The starting design is a 63-residue minibinder that lays two helices and the loop between them against a fungal D-lactate dehydratase. All structures and binding effects described here are computed, and it would take experiments to confirm them.

Target sequence: MNKKALILLADGAEEMEFTIAVDVLRRAQVEVLVAGVALKEPTVAHCSRGVKIVPDVEFAHQNMSWNPSDFDAVIIPGGIAGATTLKDNKDVQKLVSLFYEQRKVVGFICAGTLVAKSSGIPKGHKVTSYPAVKDQLTDTYEYSEDRVVVDQNVITSRAPGTAFLFALTLVEELVGKDVADKLKGDMMTASAL

Starting binder: SKGRTGEEDARIIREIKRNLTMIRYLSMILEDEDDPNVTEESRRSIIRQIRENAAEIAALLAQ

This is the structural model for those sequences.
């Protein structure tokens, strides 16, 4: 059975972080479901730089066409507005908390790390984020400026420029280092990520 | 086993886990009195879905 990841997409998401995560995971044969969250236009996410993305499903407990048990990971992209929408959504908070407790991969990039805090991921974890939101995290977490931080099942990263390393780290955690290394070659990534 | 294969047993266990996970998630939502995504209508729907998940588990256990 292929691994499966859920990625949450709100208006104002950082489209590079979102798209790179989806693309790289799919190259690794990870099934990826894109769930739109609280979209103003119901079937289209309007990302932070104007890219429009059509999600696969709507994230709503009233019309759940998906089951949390089907996934090995939940991935939260950045973008201040998008991450704020996800951070403040109580159903997202509970989903992320459930995935963490079940020892599934929980991935956050850029401002998306604020969702780890709002979801109640326990204090003391080592994390990184976009620098502008650091002060909202240091009262709870051990902050690192590494481009990607892996602490147990919590994987965090910083910005669009770290998105490839973030996504390849997710691949390594979900399907293995050999697959991640092959993808680095296939995608011609820089030798220093 | 009652004529079931190991693959059939694994399938049944997976389906039980699916229903248990849904019950757990929905009950976390139901417990939160301040969740603005929960209306009176959706609260009743959540309770119904939890019952359906529990009934499915009972059916799977009877196989």
């Amino acid at each position: 059975m292929n691994k499966k990841a859920l990625i949450l997409l709100a208006d104002g998401a950082e489209e590079m972080e979102f798209t790179i995560a989806v693309d790289v995971l799919r190259r690794a044969q990870v099934e990826v479901l894109v769930a739109g969250v609280a979209l103003k236009e119901p079937t289209v996410a309007h990302c932070s730089r104007g890219v429009k993305i059509v999600p696969d499903v709507e994230f709503a407990h009233q019309n759940m066409s998906w089951n949390p048990s089907d996934f090995d990971a939940v991935i939260i992209p950045g973008g201040i507005a998008g991450a704020t929408t996800l951070k403040d959504n109580k159903d997202v908070q509970k989903l992320v908390s459930l995935f963490y407790e079940q020892r599934k991969v929980v991935g956050f990039i850029c401002a998306g790390t604020l969702v780890a805090k709002s979801s109640g991921i326990p204090k003391g974890h080592k994390v990184t984020s976009y620098p502008a939101v650091k002060d909202q995290l240091t009262d709870t977490y051990e902050y690192s400026e590494d481009r990607v931080v892996v602490d147990q099942n919590v994987i965090t990263s910083r910005a669009p420029g770290t998105a490839f390393l973030f996504a390849l780290t997710l691949v390594e955690e979900l399907v293995g280092k050999d697959v991640a290394d092959k993808l680095k070659g296939d995608m011609m990534t820089a030798s220093a990520l | 086993s009652k004529g079931r294969t190991g693959e059939e047993d694994a399938r049944i266990i997976r389906e039980i886990k699916r229903n248990l996970t849904m019950i757990r998630y929905l009950s976390m939502i139901l417990e939160d009195e301040d969740d603005p995504n929960v209306t009176e209508e959706s609260r009743r729907s959540i309770i119904r879905q939890i019952r359906e998940n529990a009934a499915e588990i009972a059916a799977l256990l009877a196989q």

On the binder's first helix, Tyr25 nestles among the target's Met64, Pro68, Lys94, Leu95 and Leu98, while Arg18 and Arg24 form salt bridges to target Asp70 and Glu101. The binder's loop runs past target Lys90, Asp91 and Lys94, and its second helix meets target His61 and Gln62.

The first substitution, M28E, replaces a first-helix methionine that rests against target Lys94. This variant is predicted to be a far weaker binder than the starting design, which remains the baseline. It cannot be placed reliably on the target. Glutamate might seem a natural partner for lysine, but the position probably favors nonpolar contact with the lysine's hydrocarbon stem.

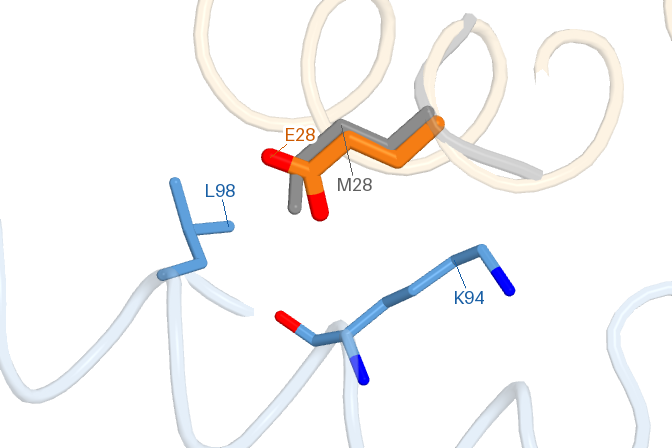
M28E is laid onto the earlier design's pose, with the old side chain in gray, the new one in orange, and target Lys94 and Leu98 in blue. In every panel, a dashed line is a polar contact in that particular model; some don't hold up in repeat predictions, and the text doesn't count them.

T21D changes a first-helix threonine that touches target Pro68 and Ser69. The variant shows a computed gain in affinity and becomes the baseline. Asp21 stays against Ser69 and hydrogen-bonds to both it and target Gln102. A carboxylate readily accepts hydrogen bonds from hydroxyls and amides, which likely explains the gain.

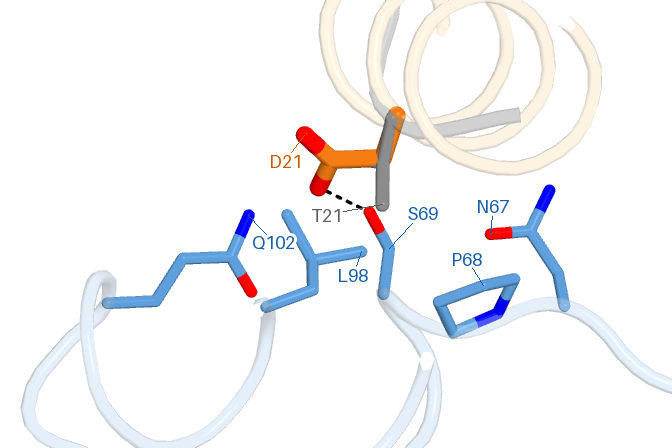
T21D is shown with target Asn67, Pro68, Ser69, Leu98 and Gln102.

In the binder's loop, Asp35 touches target Lys90 and pairs with Lys94, while lying near the like charge of Asp91. If D35N is introduced, binding is expected to improve, so it is carried forward. Asn35 keeps the Lys90 contact and hydrogen-bonds to Asp91, which binder Asn37 now touches too. Turning a repulsion into a hydrogen bond seems worth more than the lost salt bridge.

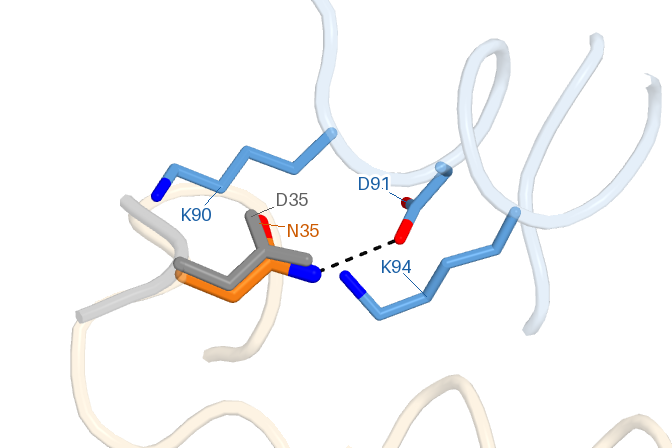
D35N is shown with target Lys90, Asp91 and Lys94.

M28Y puts an aromatic ring in place of the methionine, which now touches both Lys94 and Leu98 on the target. With it, the binder is predicted to grip far worse. Tyr28 keeps both contacts and adds a hydrogen bond to target Glu101, so the contacts do not explain the loss. A rigid ring may fit less comfortably than a flexible chain.

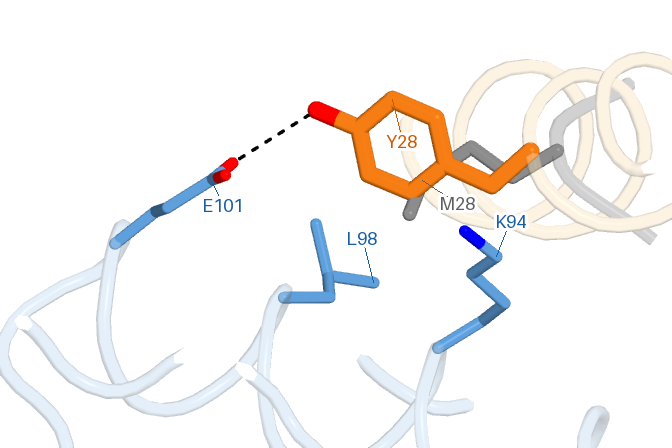
M28Y appears beside target Lys94, Leu98 and Glu101.

D32N neutralizes a loop aspartate that forms a salt bridge with target Lys94. The computed verdict is greatly reduced binding, and no dependable bound arrangement emerges. Since asparagine is nearly the same size, the missing charge is the likely cause. The same exchange helped at binder position 35, but there it also removed a close approach between like charges.

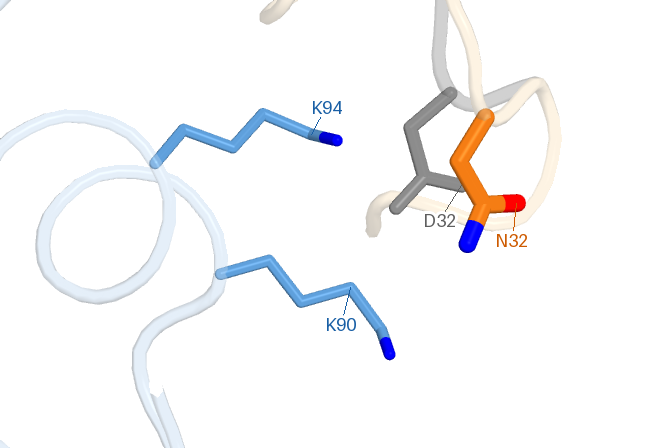
D32N is shown with target Lys90 and Lys94.

I29D puts an acid where a first-helix isoleucine sits against target His61, Asp91 and Lys94. The variant is predicted to bind far worse, and its placement is uncertain. Aspartate probably gives up nonpolar contact while bringing negative charge too near Asp91.

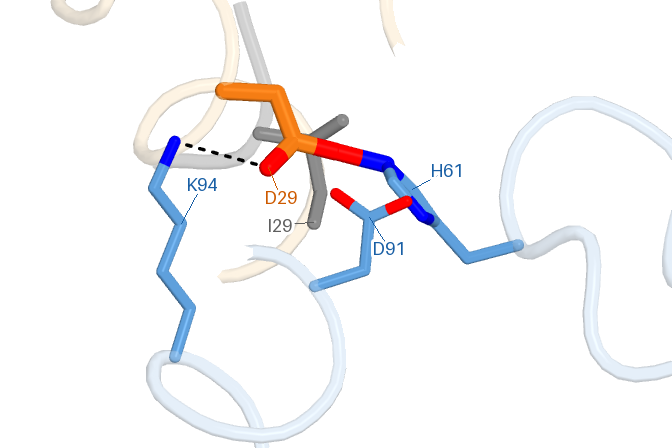
I29D appears among target His61, Asp91 and Lys94.

I29L swaps the same isoleucine, with the same neighbors, for its isomer. This variant is modelled as a weaker binder than the baseline, though the loss is smaller than with aspartate. Leu29 touches the same target residues, so the contacts offer no explanation. Isoleucine's branching close to the backbone may fill the space better.

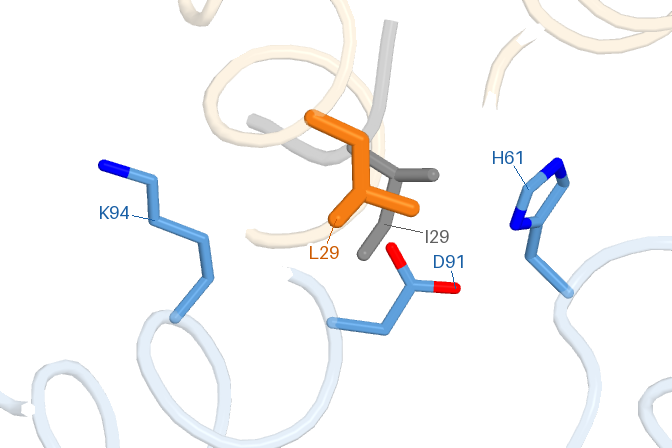
I29L is shown with target His61, Asp91 and Lys94.

R18Y replaces the first-helix arginine that leans on target Asn67 and pairs with Asp70. The result is a large predicted loss in affinity. Tyr18 still touches Asn67, with a backbone hydrogen bond, but the salt bridge is gone, and binder Ile29 loses touch with target Asp91 and Lys94. The charge pair may help seat the whole helix.

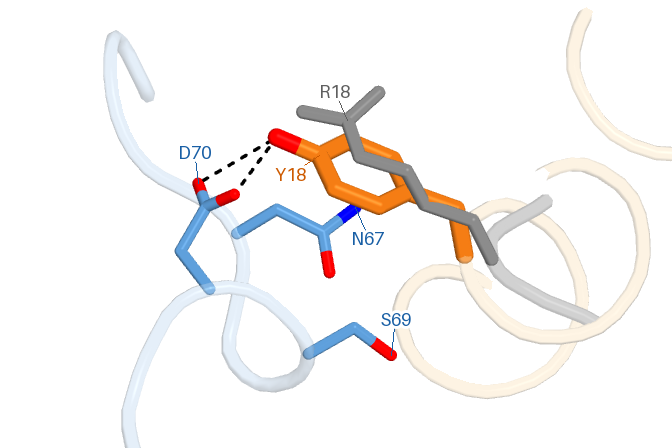
R18Y appears beside target Asn67, Ser69 and Asp70.

R18L gives that same site by target Asn67 and Asp70 a leucine. If it is introduced, binding is expected to weaken sharply. The variant finds no convincing position on the target. Leucine suits helices well, so the likelier problem is one it shares with tyrosine: it has no positive charge for Asp70.

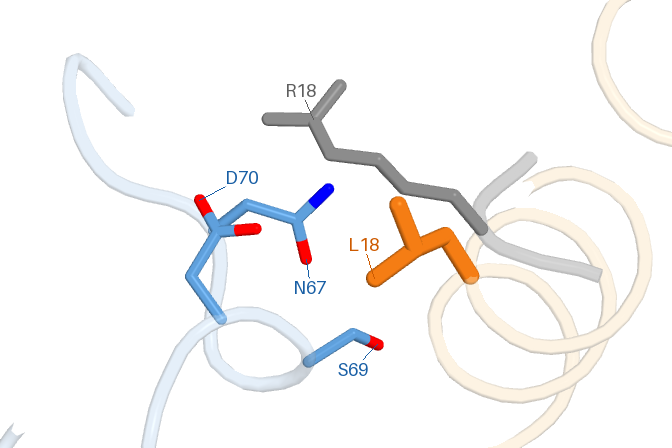
R18L is shown with target Asn67, Ser69 and Asp70.

N35E returns an acid to the loop, where the binder's asparagine touches target Lys90 and hydrogen-bonds to Asp91. With it, the modelled grip is much worse. Glu35 keeps only the Lys90 contact. Binder Asn37 loses its links to target Asn89 and Asp91, and binder Ile29 parts from target Lys94. Renewed repulsion from Asp91 plausibly displaces the loop.

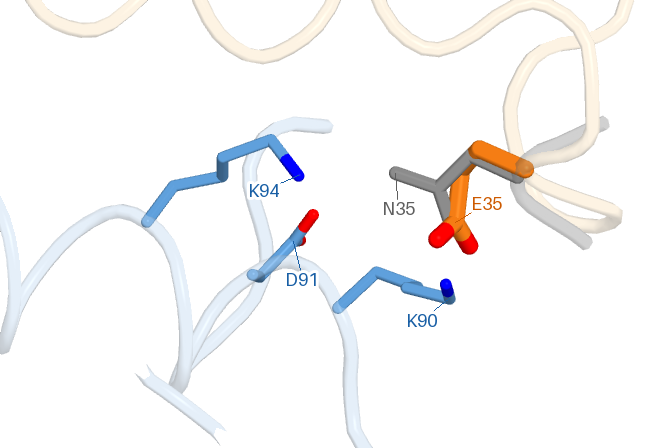
N35E appears with target Lys90, Asp91 and Lys94.

N35R replaces that asparagine's hydrogen-bonding amide with a long, positive side chain. The predicted verdict is reduced binding, so Asn35 stays. Arg35 forms a salt bridge with target Asp91, and new contacts appear on both binder helices. However, it sits near the positive charge of target Lys94, and binder Asn37 loses its Asp91 contact. Among such mixed charges, a neutral side chain seems to fit best.

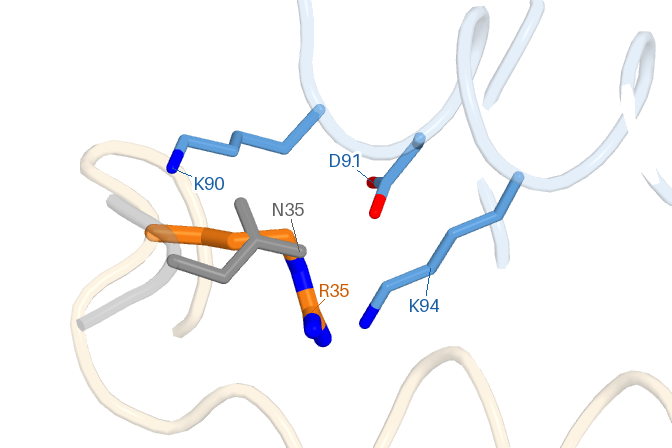
N35R is shown with target Lys90, Asp91 and Lys94.

On the second helix, S45D changes a serine that touches target Gln62 and hydrogen-bonds to the backbone of Asn63. The variant is predicted to bind better and becomes the baseline. Asp45 makes the same contacts, which leaves the gain unexplained, though a charged acceptor might make a firmer hydrogen bond.

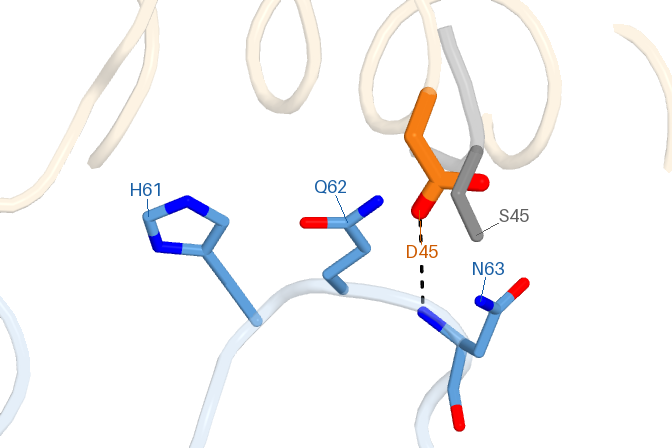
S45D appears beside target His61, Gln62 and Asn63.

A turn away, S42E replaces a serine that sits against target His61 and hydrogen-bonds to it. This variant is computed to be a far weaker binder than the baseline. Glu42 bonds to target Gln62 instead, binder Asp45 loses its hold on target Gln62 and Asn63, and binder Asn37 leaves target Asp91. The longer side chain probably disturbs a close fit.

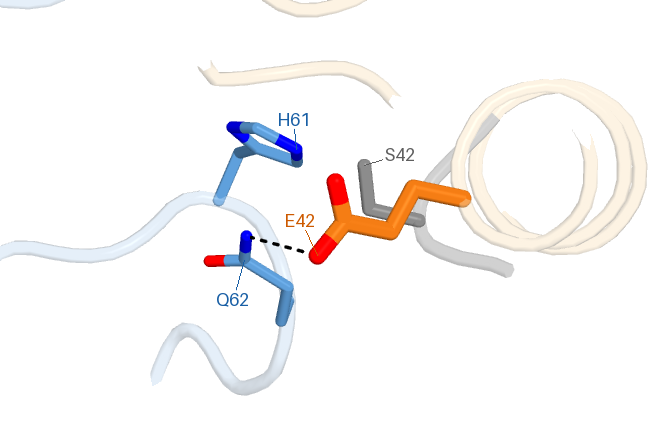
S42E is shown with target His61 and Gln62.

S42R exchanges the same serine, the partner of target His61, for arginine. The variant shows a large loss in predicted affinity. Arg42 reaches target Asp91, and binder Asp32 gains a salt bridge to target Lys90. But the His61 hydrogen bond disappears, and binder Ile29 and Asn37 both lose contacts. Long side chains of either charge fare badly here, suggesting that small size matters.

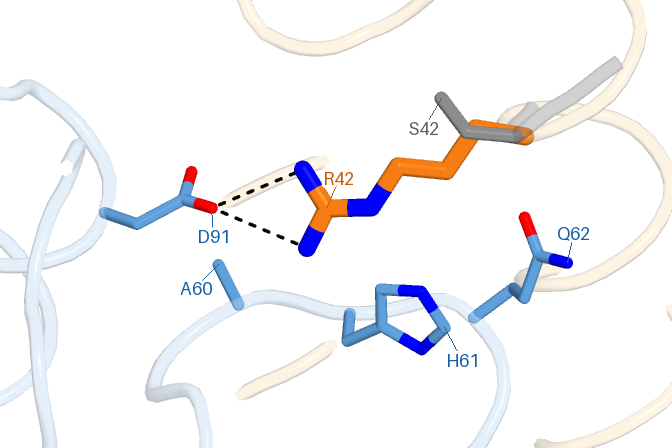
S42R appears with target Ala60, His61, Gln62 and Asp91.

Binder Tyr25 lies among target Met64, Trp66, Pro68, Lys94, Leu95 and Leu98, and hydrogen-bonds to the backbone of Asp91. If Y25E is introduced, binding is expected to weaken greatly. No trustworthy complex results, probably because a charged group cannot stand in for a ring in this largely hydrophobic pocket.

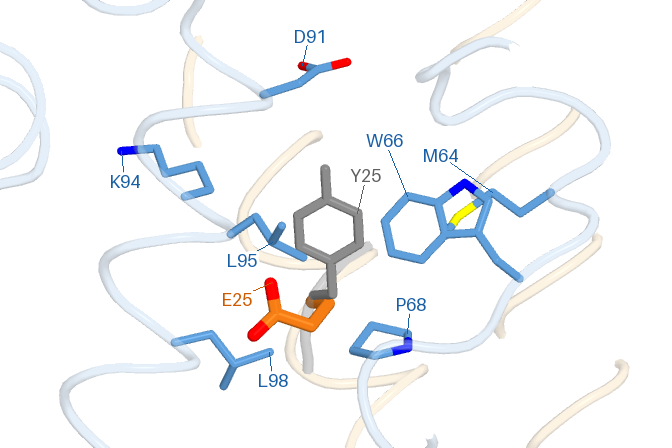
Y25E is laid onto the earlier design's pose among target Met64, Trp66, Pro68, Asp91, Lys94, Leu95 and Leu98.

Y25W puts a larger ring into the tyrosine's pocket. With it, the binder is predicted to grip far worse. Trp25 keeps the backbone hydrogen bond and reaches target Phe59 and His61, but leaves Leu98. Binder Ser42 and Asp45 both lose their hydrogen bonds to the target, so the extra bulk may unseat the second helix.

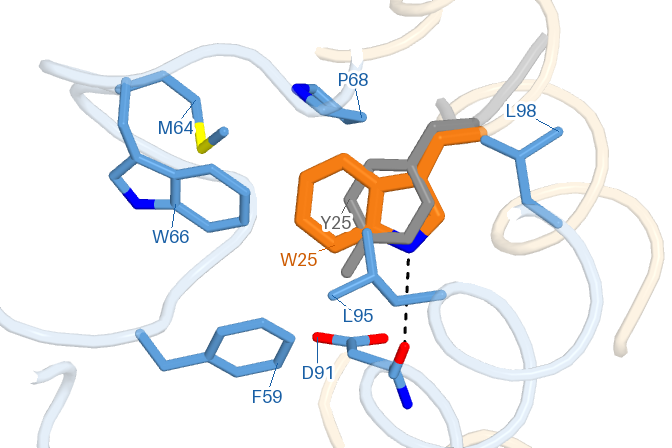
Y25W is shown with target Phe59, Met64, Trp66, Pro68, Asp91, Leu95 and Leu98.

The best design carries T21D, D35N and S45D. It is predicted to bind far better than the starting design, and its interface is modelled with confidence.

Final binder: SKGRTGEEDARIIREIKRNLDMIRYLSMILEDEDNPNVTEESRRDIIRQIRENAAEIAALLAQ

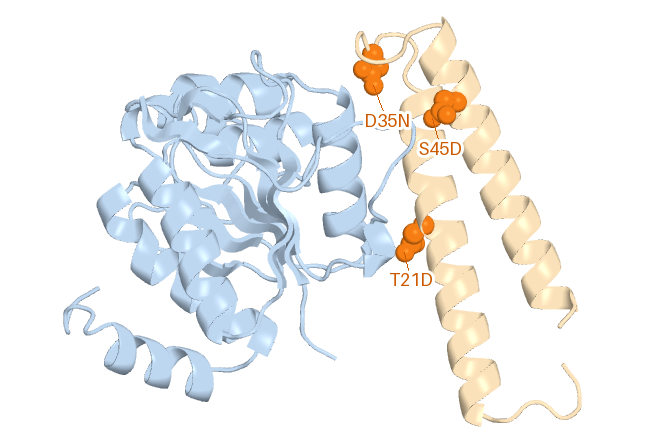
The final complex is shown with the target in pale blue, the binder in pale orange, and the side chains changed by T21D, D35N and S45D as orange spheres.

Against this target, the predictions favor a closely fitted binder core: Tyr25 in the hydrophobic pocket, flexible Met28 against target Lys94 and Leu98, and branched Ile29 beside it. They favor opposite charges at the flanks, with binder Arg18 facing target Asp70 and binder Asp32 facing target Lys94. The binder's polar positions do best with aspartate at 21 and 45, neutral asparagine at 35 and a small serine at 42. The changes to avoid are acids or bulkier rings in the core, loss of charge at 18 or 32, either charge at 35, and long side chains at 42, even when they bring a new hydrogen bond or salt bridge.